Mutations in an antibody Fv modelled against a Chitinophaga lipocalin-like protein

A tyrosine on a loop stood out among the many acidic side chains of the site studied here, on a lipocalin-like domain-containing protein from Chitinophaga. All structures and effects described were computed, and none rested on a binding measurement.

Target sequence: MKKLMTSFLALTILAFVSCKKDHDDVPTPAGIAGTYTLYEVEQYNPPSTHALPNDEGEHGKLIVTVSSETAAKVQLLLYKNDQKEADETFDCKIGKDADGDIFLTTVDDNKNAAYFFDNEVDFYAVPGFRLGDRK

Starting Fv sequences: VH: EVKLVESGGGLGQPGGSLRLSCATSGFTLDFNTMNWARQPPGKALEWLGFIRSFYGEETTEYSASVKGRFTISRDNSQGILYLQMNTLRAEDSATYYCARNRRRAIAYWGQGTSVTVSS VL: DVLMTQTPLSLPVSLGDQASISCRFSQSLLQSDGNNYIEWYLQKSGQSPKLLIYKASNRASGVPDRFSGSGSGTDFTLKISRVEAEDLGVYYCFQHTHRPYTFGGGTKLEIK

Folding the sequences together gives this model.
């Protein structure tokens, strides 16, 4: 996964504009379910940031399914053109932070895996990287 | 309910050191990117640096003005953020703030602690 | 280095006036994700900064709708549609698209 993610991430590309909105709403446990498109990959060391999708045909998504008020599953899918390069599933517990924002921790090792805000999720379950995703 | 309280300010000597503390409560410190900023009397705010959450591997970044002289660290079990200030200069005189990110923006600020470095 | 200019330095108003504050940059703040990473803060006398607007145009929780942020790329504006006494203080923009992260020089909103 990490070596694939590092190789996958040697790239650059595109952006889109959104309208002005009031973004005070906090997602609910049921409301975090859905498909999120990867739009950004941040590497911490050496520091870099890359947009997805890119000219090399790389793109990805997170599929979040919610089974209860406290349980979710996240599937990370990475592609190069039509080829699936990664398909990883993370079983997670749902929590709320001090602001009432929803986060996920992995069941296997109890590490923080995701943070939800507005229509976005920051995904941390790939060591050394933050994946920016939006619905 | 989120609270940030800076302490440890006071008088410093040029070339000396000071350590500032930021007591945090109402949130889990290690899940959060935390910042230090300062404001010299009557002047604009200046960002100094941050420490990423545990899941950003607690990596740090600094402004050029303090890189190599200041170090951000934290004790996640006690909920305390630190700023170690070495090689103090007169231009380091300011009110120092700790601050917590929310939604990738600096959203919560402490009340500040004053540092004066004598020339 | 990204050069930034916040104007005006001082903005005298009467209560009920509209106010506009500008930040301009030598490089675009628009990231490939479609966001401009610029915030607006209000610092009242003797207080710490308070977040008003994040990512150029999104109001933070509890911020009145008379505050609005706009702009993309290199030019950004904070507007206050009807200034109230509680709005007086110093306003700062803050960019974090480019290293080093920087605050604007501030705009003092004060009664004329």
């Amino acid at each position: 996964m990490k070596k694939l993610m590092t190789s996958f991430l040697a790239l650059t590309i595109l952006a889109f504009v959104s309208c002005k909105k009031d973004h005070d709403d906090v997602p609910t446990p049921a409301g975090i379910a859905g498909t999120y498109t990867l739009y950004e990959v941040e590497q911490y060391n050496p520091p870099s940031t890359h947009a997805l999708p890119n000219d090399e045909g790389e793109h990805g998504k997170l599929i979040v399914t919610v089974s209860s008020e406290t349980a979710a599953k996240v599937q990370l899918l990475l592609y190069k053109n039509d080829q699936k390069e990664a398909d990883e599933t993370f079983d997670c517990k749902i929590g709320k932070d001090a602001d009432g924002d929803i986060f996920l921790t992995t069941v296997d090792d109890n590490k923080n895996a995701a943070y939800f805000f507005d229509n976005e999720v920051d995904f941390y379950a790939v060591p050394g990287f933050r994946l920016g995703d939006r619905k | 309910e989120v609270k940030l309280v800076e302490s440890g300010g006071g008088l410093g000597q040029p070339g000396g050191s000071l350590r500032l503390s930021c007591a945090t409560s109402g949130f889990t410190l290690d899940f959060n990117t935390m910042n230090w900023a300062r404001q010299p009397p009557g002047k604009a705010l200046e960002w100094l640096g941050f420490i990423r959450s545990f899941y950003g591997e607690e990596t740090t970044e600094y402004s050029a003005s303090v890189k190599g002289r200041f170090t951000i660290s934290r004790d996640n079990s006690q909920g305390i953020l630190y700023l170690q200030m070495n090689t103090l200069r007169a231009e380091d005189s300011a009110t120092y703030y700790c601050a917590r990110n929310r939604r990738r923006a600096i959203a919560y600020w402490g009340q500040g602690t004053s540092v004066t470095v004598s020339s | 280095d990204v050069l930034m200019t916040q104007t005006p330095l001082s903005l005298p108003v009467s209560l009920g006036d509209q106010a506009s504050i500008s930040c301009r940059f030598s490089q675009s703040l628009l990231q490939s994700d479609g966001n401009n990473y610029i915030e607006w803060y209000l610092q009242k006398s003797g207080q710490s900064p308070k977040l008003l607007i994040y990512k150029a145009s999104n109001r933070a929780s509890g911020v009145p709708d008379r505050f609005s942020g706009s702009g993309s790329g290199t030019d950004f504006t904070l507007k206050i549609s009807r200034v109230e006494a509680e709005d007086l203080g110093v306003y700062y923009c803050f960019q974090h698209t480019h290293r080093p992260y920087t605050f604007g020089g501030g705009t003092k909103l004060e009664i004329k």

Residues were numbered sequentially along each chain. HC and LC mark the binder's heavy and light chains, and residues without a prefix belong to the target. Each variant was made from, and compared with, the best design so far, termed the template.

In the starting model, the loop tyrosine, Y44, lay against HC R52 and HC E57 of CDR-H2. Nearby, HC F31 and HC Y55 rested on a patch formed by F103, N112 and Y124. The arginine-rich CDR-H3 faced D97, D99, D101, E120 and D122, while CDR-L1 lay by Y39 and E40.

HC R104D/LC Q31V was predicted to be an affinity-reducing change. HC R104, in CDR-H3, had formed salt bridges with E120 and D122, hydrogen-bonded to Y39 and packed on F117, whereas LC Q31, in CDR-L1, had no steady contact. The variant could not be placed reliably on the target. An aspartate facing those carboxylates would probably be repelled, although the mutations were not tested separately.

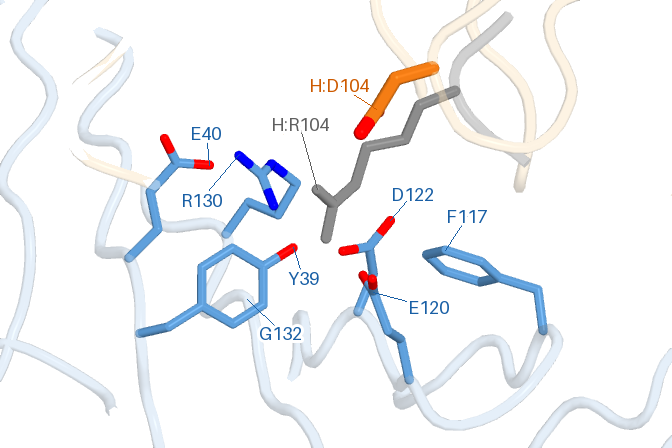
HC R104D, with the old side chain in gray, the new one in orange and target residues, including Y39, F117, E120 and D122, in blue. In every panel, a dashed line is a polar contact in that particular model; the text follows the consensus of the predictions, so the two can differ.

When HC T59E/HC R103F was introduced into the template, predicted binding declined. HC T59, in CDR-H2, had only grazed Y44, and HC R103, in CDR-H3, had leaned on F117. No dependable model of the complex emerged. Both mutations made the binder less positive, which may have suited this acidic surface poorly.

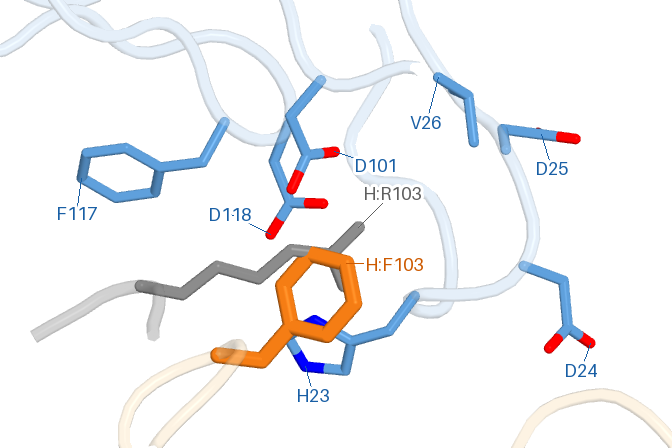
HC R103F, shown with target residues D101, F117 and D118.

The HC G56F variant was computed to bind less tightly than the template. This CDR-H2 glycine had lightly brushed Y44, and with phenylalanine in its place the binding geometry became uncertain. The loop may have needed the small size or backbone freedom of glycine.

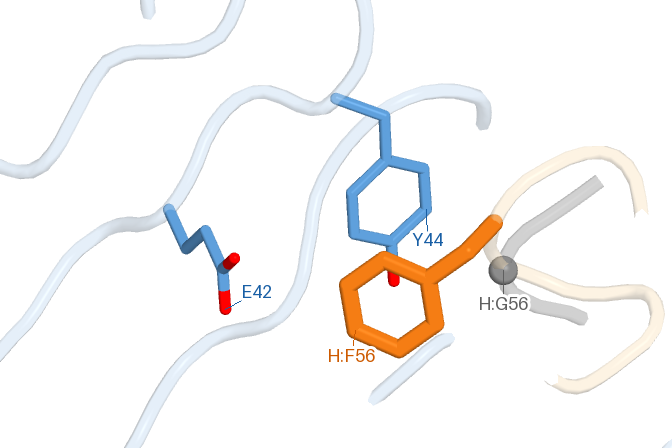
HC G56F beside target residues E42 and Y44.

HC Y55R was modelled as an affinity-reducing change. The CDR-H2 tyrosine had packed against N112 and Y124, while the arginine variant found no well-defined position. A flexible, charged side chain was probably a poor substitute for a ring on this largely aromatic patch.

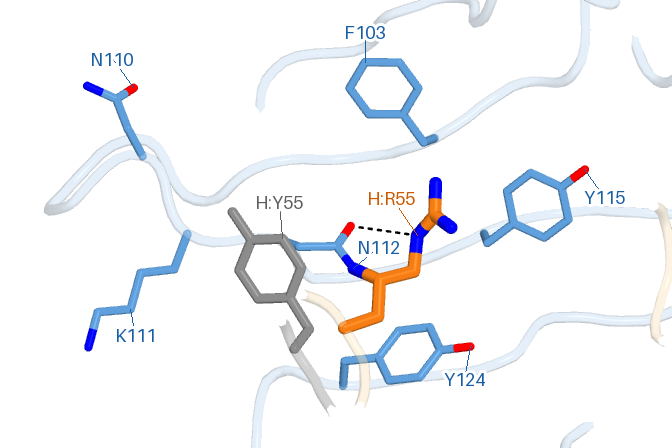
HC Y55R with target residues F103, N112, Y115 and Y124.

With HC Y55F/HC R102H in the template, predicted binding weakened. Phenylalanine retained the ring that had lain on N112 and Y124, but histidine, mostly uncharged at neutral pH, replaced a CDR-H3 arginine paired with D99 and D101. The modelled complex was too uncertain to show new contacts. Loss of those salt bridges was a plausible cause.

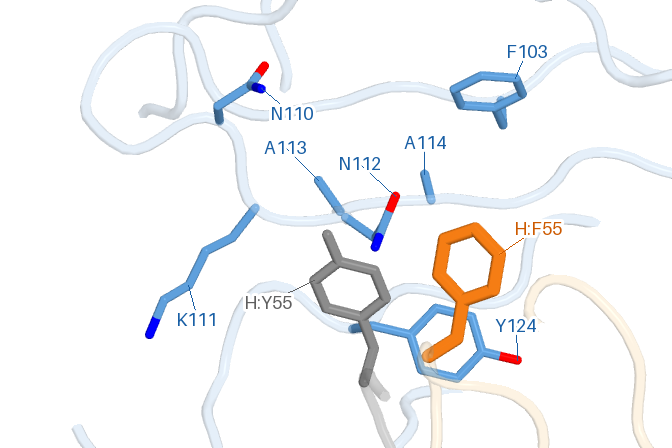
HC Y55F, from the variant also carrying HC R102H, near target residues F103, N112 and Y124.

The HC Y55F/LC Q31R variant was predicted to bind more tightly and became the template. HC F55 kept its packing on N112 and Y124 and also reached F103 and Y115. LC R31 formed a salt bridge with E40, which the glutamine had not engaged, despite lying near the like charge of R130. Elsewhere, HC F54 met N112, HC T59 settled on Y44, HC F31 shifted from N112 toward D97, and HC Y108 left D99. Either mutation could have supplied the gain, but the result suggested that HC R102H had been the liability in the preceding variant.

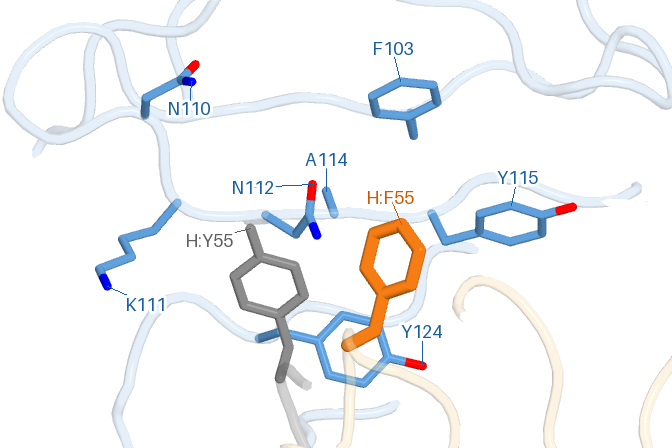
HC Y55F, from the variant also carrying LC Q31R, among target residues F103, N112, Y115 and Y124.

HC R100Y/LC D33R was computed to reduce affinity sharply. HC R100, in CDR-H3, had paired with D99, and LC D33, in CDR-L1, had packed on Y39 and made a backbone hydrogen bond with R134. No trustworthy arrangement was obtained for the variant. Removing a salt bridge and bringing a positive charge near R134 could each have contributed.

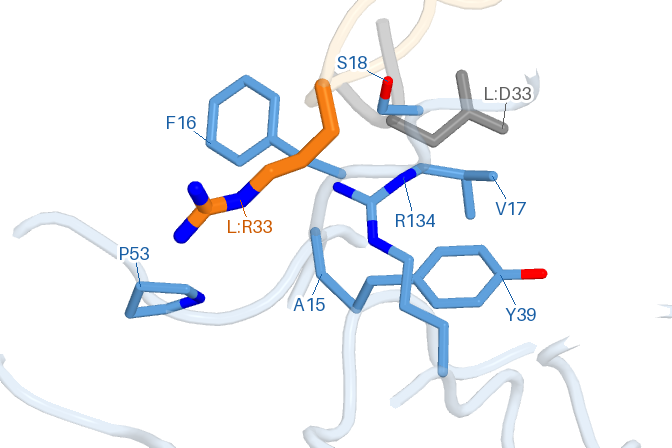
LC D33R, overlaid on the template's pose, with target residues Y39 and R134.

When HC F54T was introduced, predicted binding improved greatly, and the mutation was carried forward. The CDR-H2 phenylalanine had merely packed against N112, whereas threonine hydrogen-bonded to it. The neighbouring HC F55 also gained contact with A114. A small hydroxyl-bearing side chain evidently suited the asparagine amide better than a bulky ring, and may have let the loop sit closer.

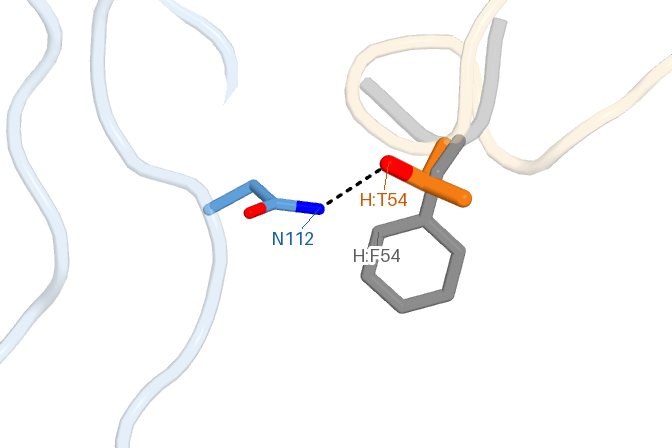
HC F54T beside target residue N112.

The HC F31K/LC I38L variant was expected to bind about as tightly as the template, which was retained. In CDR-H1, lysine preserved the packing on F103 but lost the contact with D97, forming no salt bridge in exchange. Neither side chain at LC position 38, in CDR-L1, touched the target consistently. A ring thus seemed dispensable at HC position 31.

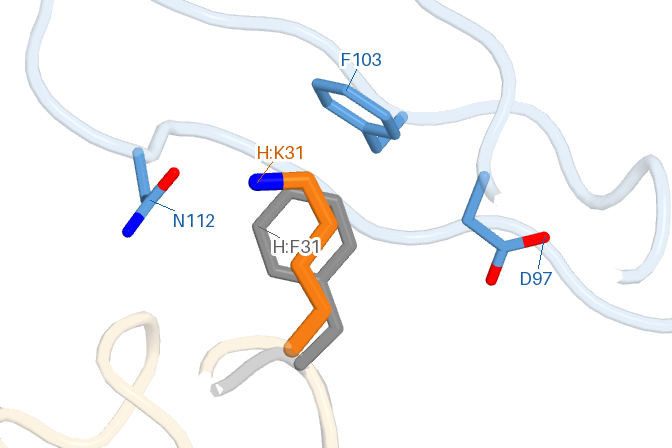
HC F31K with target residues D97, F103 and N112.

HC F31L/LC S32G was predicted to be an affinity-enhancing change, and both mutations entered the template. Leucine packed on D97 and F103, as phenylalanine had. In CDR-L1, the serine had skimmed Y39, A51 and R134, and glycine remained marginally in touch with Y39 and R134. The new contacts arose elsewhere: LC D33 packed on E120, LC N35 hydrogen-bonded to it, and LC K55 paired with D118. Glycine may have allowed CDR-L1 to resettle, but neither mutation's share was isolated.

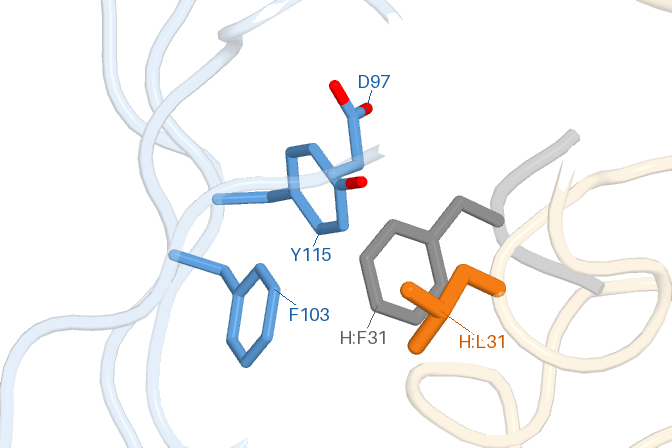
HC F31L with target residues D97, F103 and Y115.

On introduction of HC T54V/HC F55H, computed binding fell steeply. Valine, similar to threonine in shape but lacking its hydroxyl, lost the hydrogen bonds to N112 and made no steady contact. Histidine stayed on N112 and Y124 and gained a backbone hydrogen bond with Y44, but gave up F103, A114 and Y115. The loss was consistent with a preference for a hydroxyl at the first position and a nonpolar ring at the second.

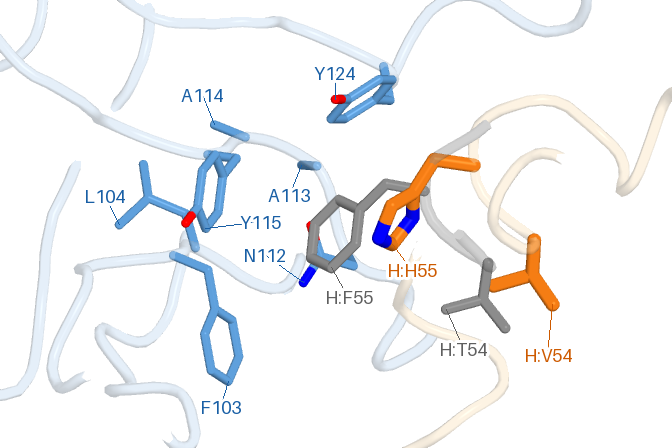
HC T54V and HC F55H with target residues F103, N112, A114, Y115 and Y124.

The HC F27I/LC R99A variant was predicted to bind far less tightly than the template. In CDR-H1, isoleucine packed on A98, which phenylalanine had scarcely reached. In CDR-L3, however, alanine abolished the arginine's salt bridge with E42, its packing on P47 and its hydrogen bond to T49. HC E57 and HC E61 also parted from P127 and P47, respectively. Truncation of the arginine was the likelier cause.

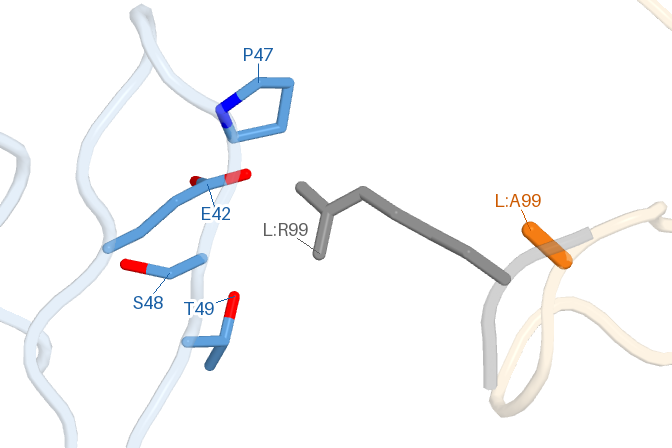
LC R99A with target residues E42, P47 and T49.

HC G56T/LC R59N was modelled as strongly affinity-reducing. Threonine packed on Y44 and Y124, which glycine had only brushed, and the CDR-L2 asparagine met H23 where the arginine had made no lasting contact. Meanwhile, HC R52 lost its packing on Y44, HC T54 its backbone hydrogen bond to N112, and HC F55 its contact with A114. Together with HC G56F, this suggested that a side chain at this position displaced CDR-H2, although an LC contribution was not excluded.

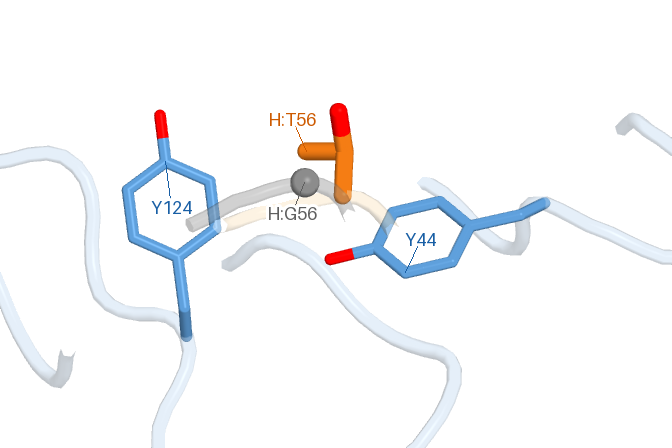
HC G56T with target residues Y44 and Y124.

When HC R52Q/LC R31K was introduced, predicted binding dropped markedly. The neutral glutamine in CDR-H2 lost the salt bridge with E42 and kept only a faint touch on Y44. Lysine maintained the pairing with E40 and was no longer close to R130. The contacts therefore pointed to HC R52Q as the more probable cause, and the template was kept.

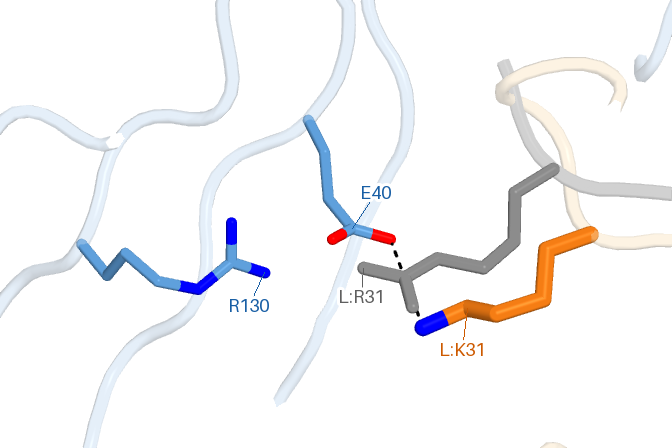
LC R31K with target residues E40 and R130.

The best design carried HC F31L/F54T/Y55F and LC Q31R/S32G. Its interface was modelled with confidence, and it was predicted to bind far better than the starting Fv.

Final Fv sequences: VH: EVKLVESGGGLGQPGGSLRLSCATSGFTLDLNTMNWARQPPGKALEWLGFIRSTFGEETTEYSASVKGRFTISRDNSQGILYLQMNTLRAEDSATYYCARNRRRAIAYWGQGTSVTVSS VL: DVLMTQTPLSLPVSLGDQASISCRFSQSLLRGDGNNYIEWYLQKSGQSPKLLIYKASNRASGVPDRFSGSGSGTDFTLKISRVEAEDLGVYYCFQHTHRPYTFGGGTKLEIK

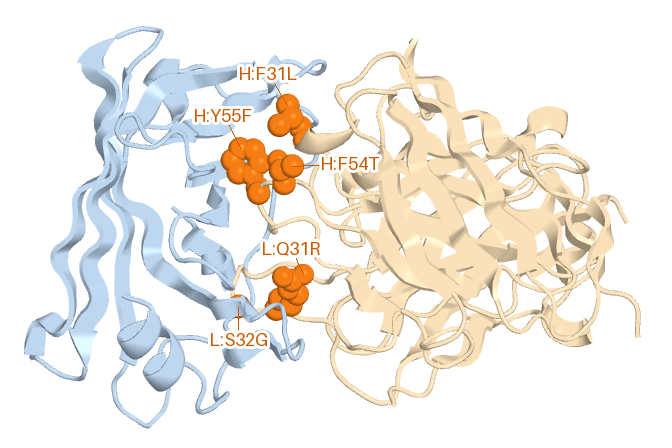
The final complex, with the target in pale blue, the binder in pale orange and side chains differing from the start as orange spheres.

Overall, the predictions favored a binder that met the target's carboxylates with arginines: HC R100 and HC R102 at D99 and D101, HC R103 at D101 and D118, HC R104 at E120 and D122, HC R52 and LC R99 at E42, and LC R31 at E40. Much of this evidence came from paired mutations. The clearest single gain was a small hydrogen-bonding side chain at HC position 54, facing N112. Beside it, the models preferred a nonpolar ring at HC position 55, against F103, Y115 and Y124, and glycine at HC position 56. HC position 31 was more tolerant, with leucine present in the best design. The predictions argued against neutralizing or reversing the interface arginines, placing polar or charged substitutes for the ring at HC position 55, or adding bulk where CDR-H2 passed Y44.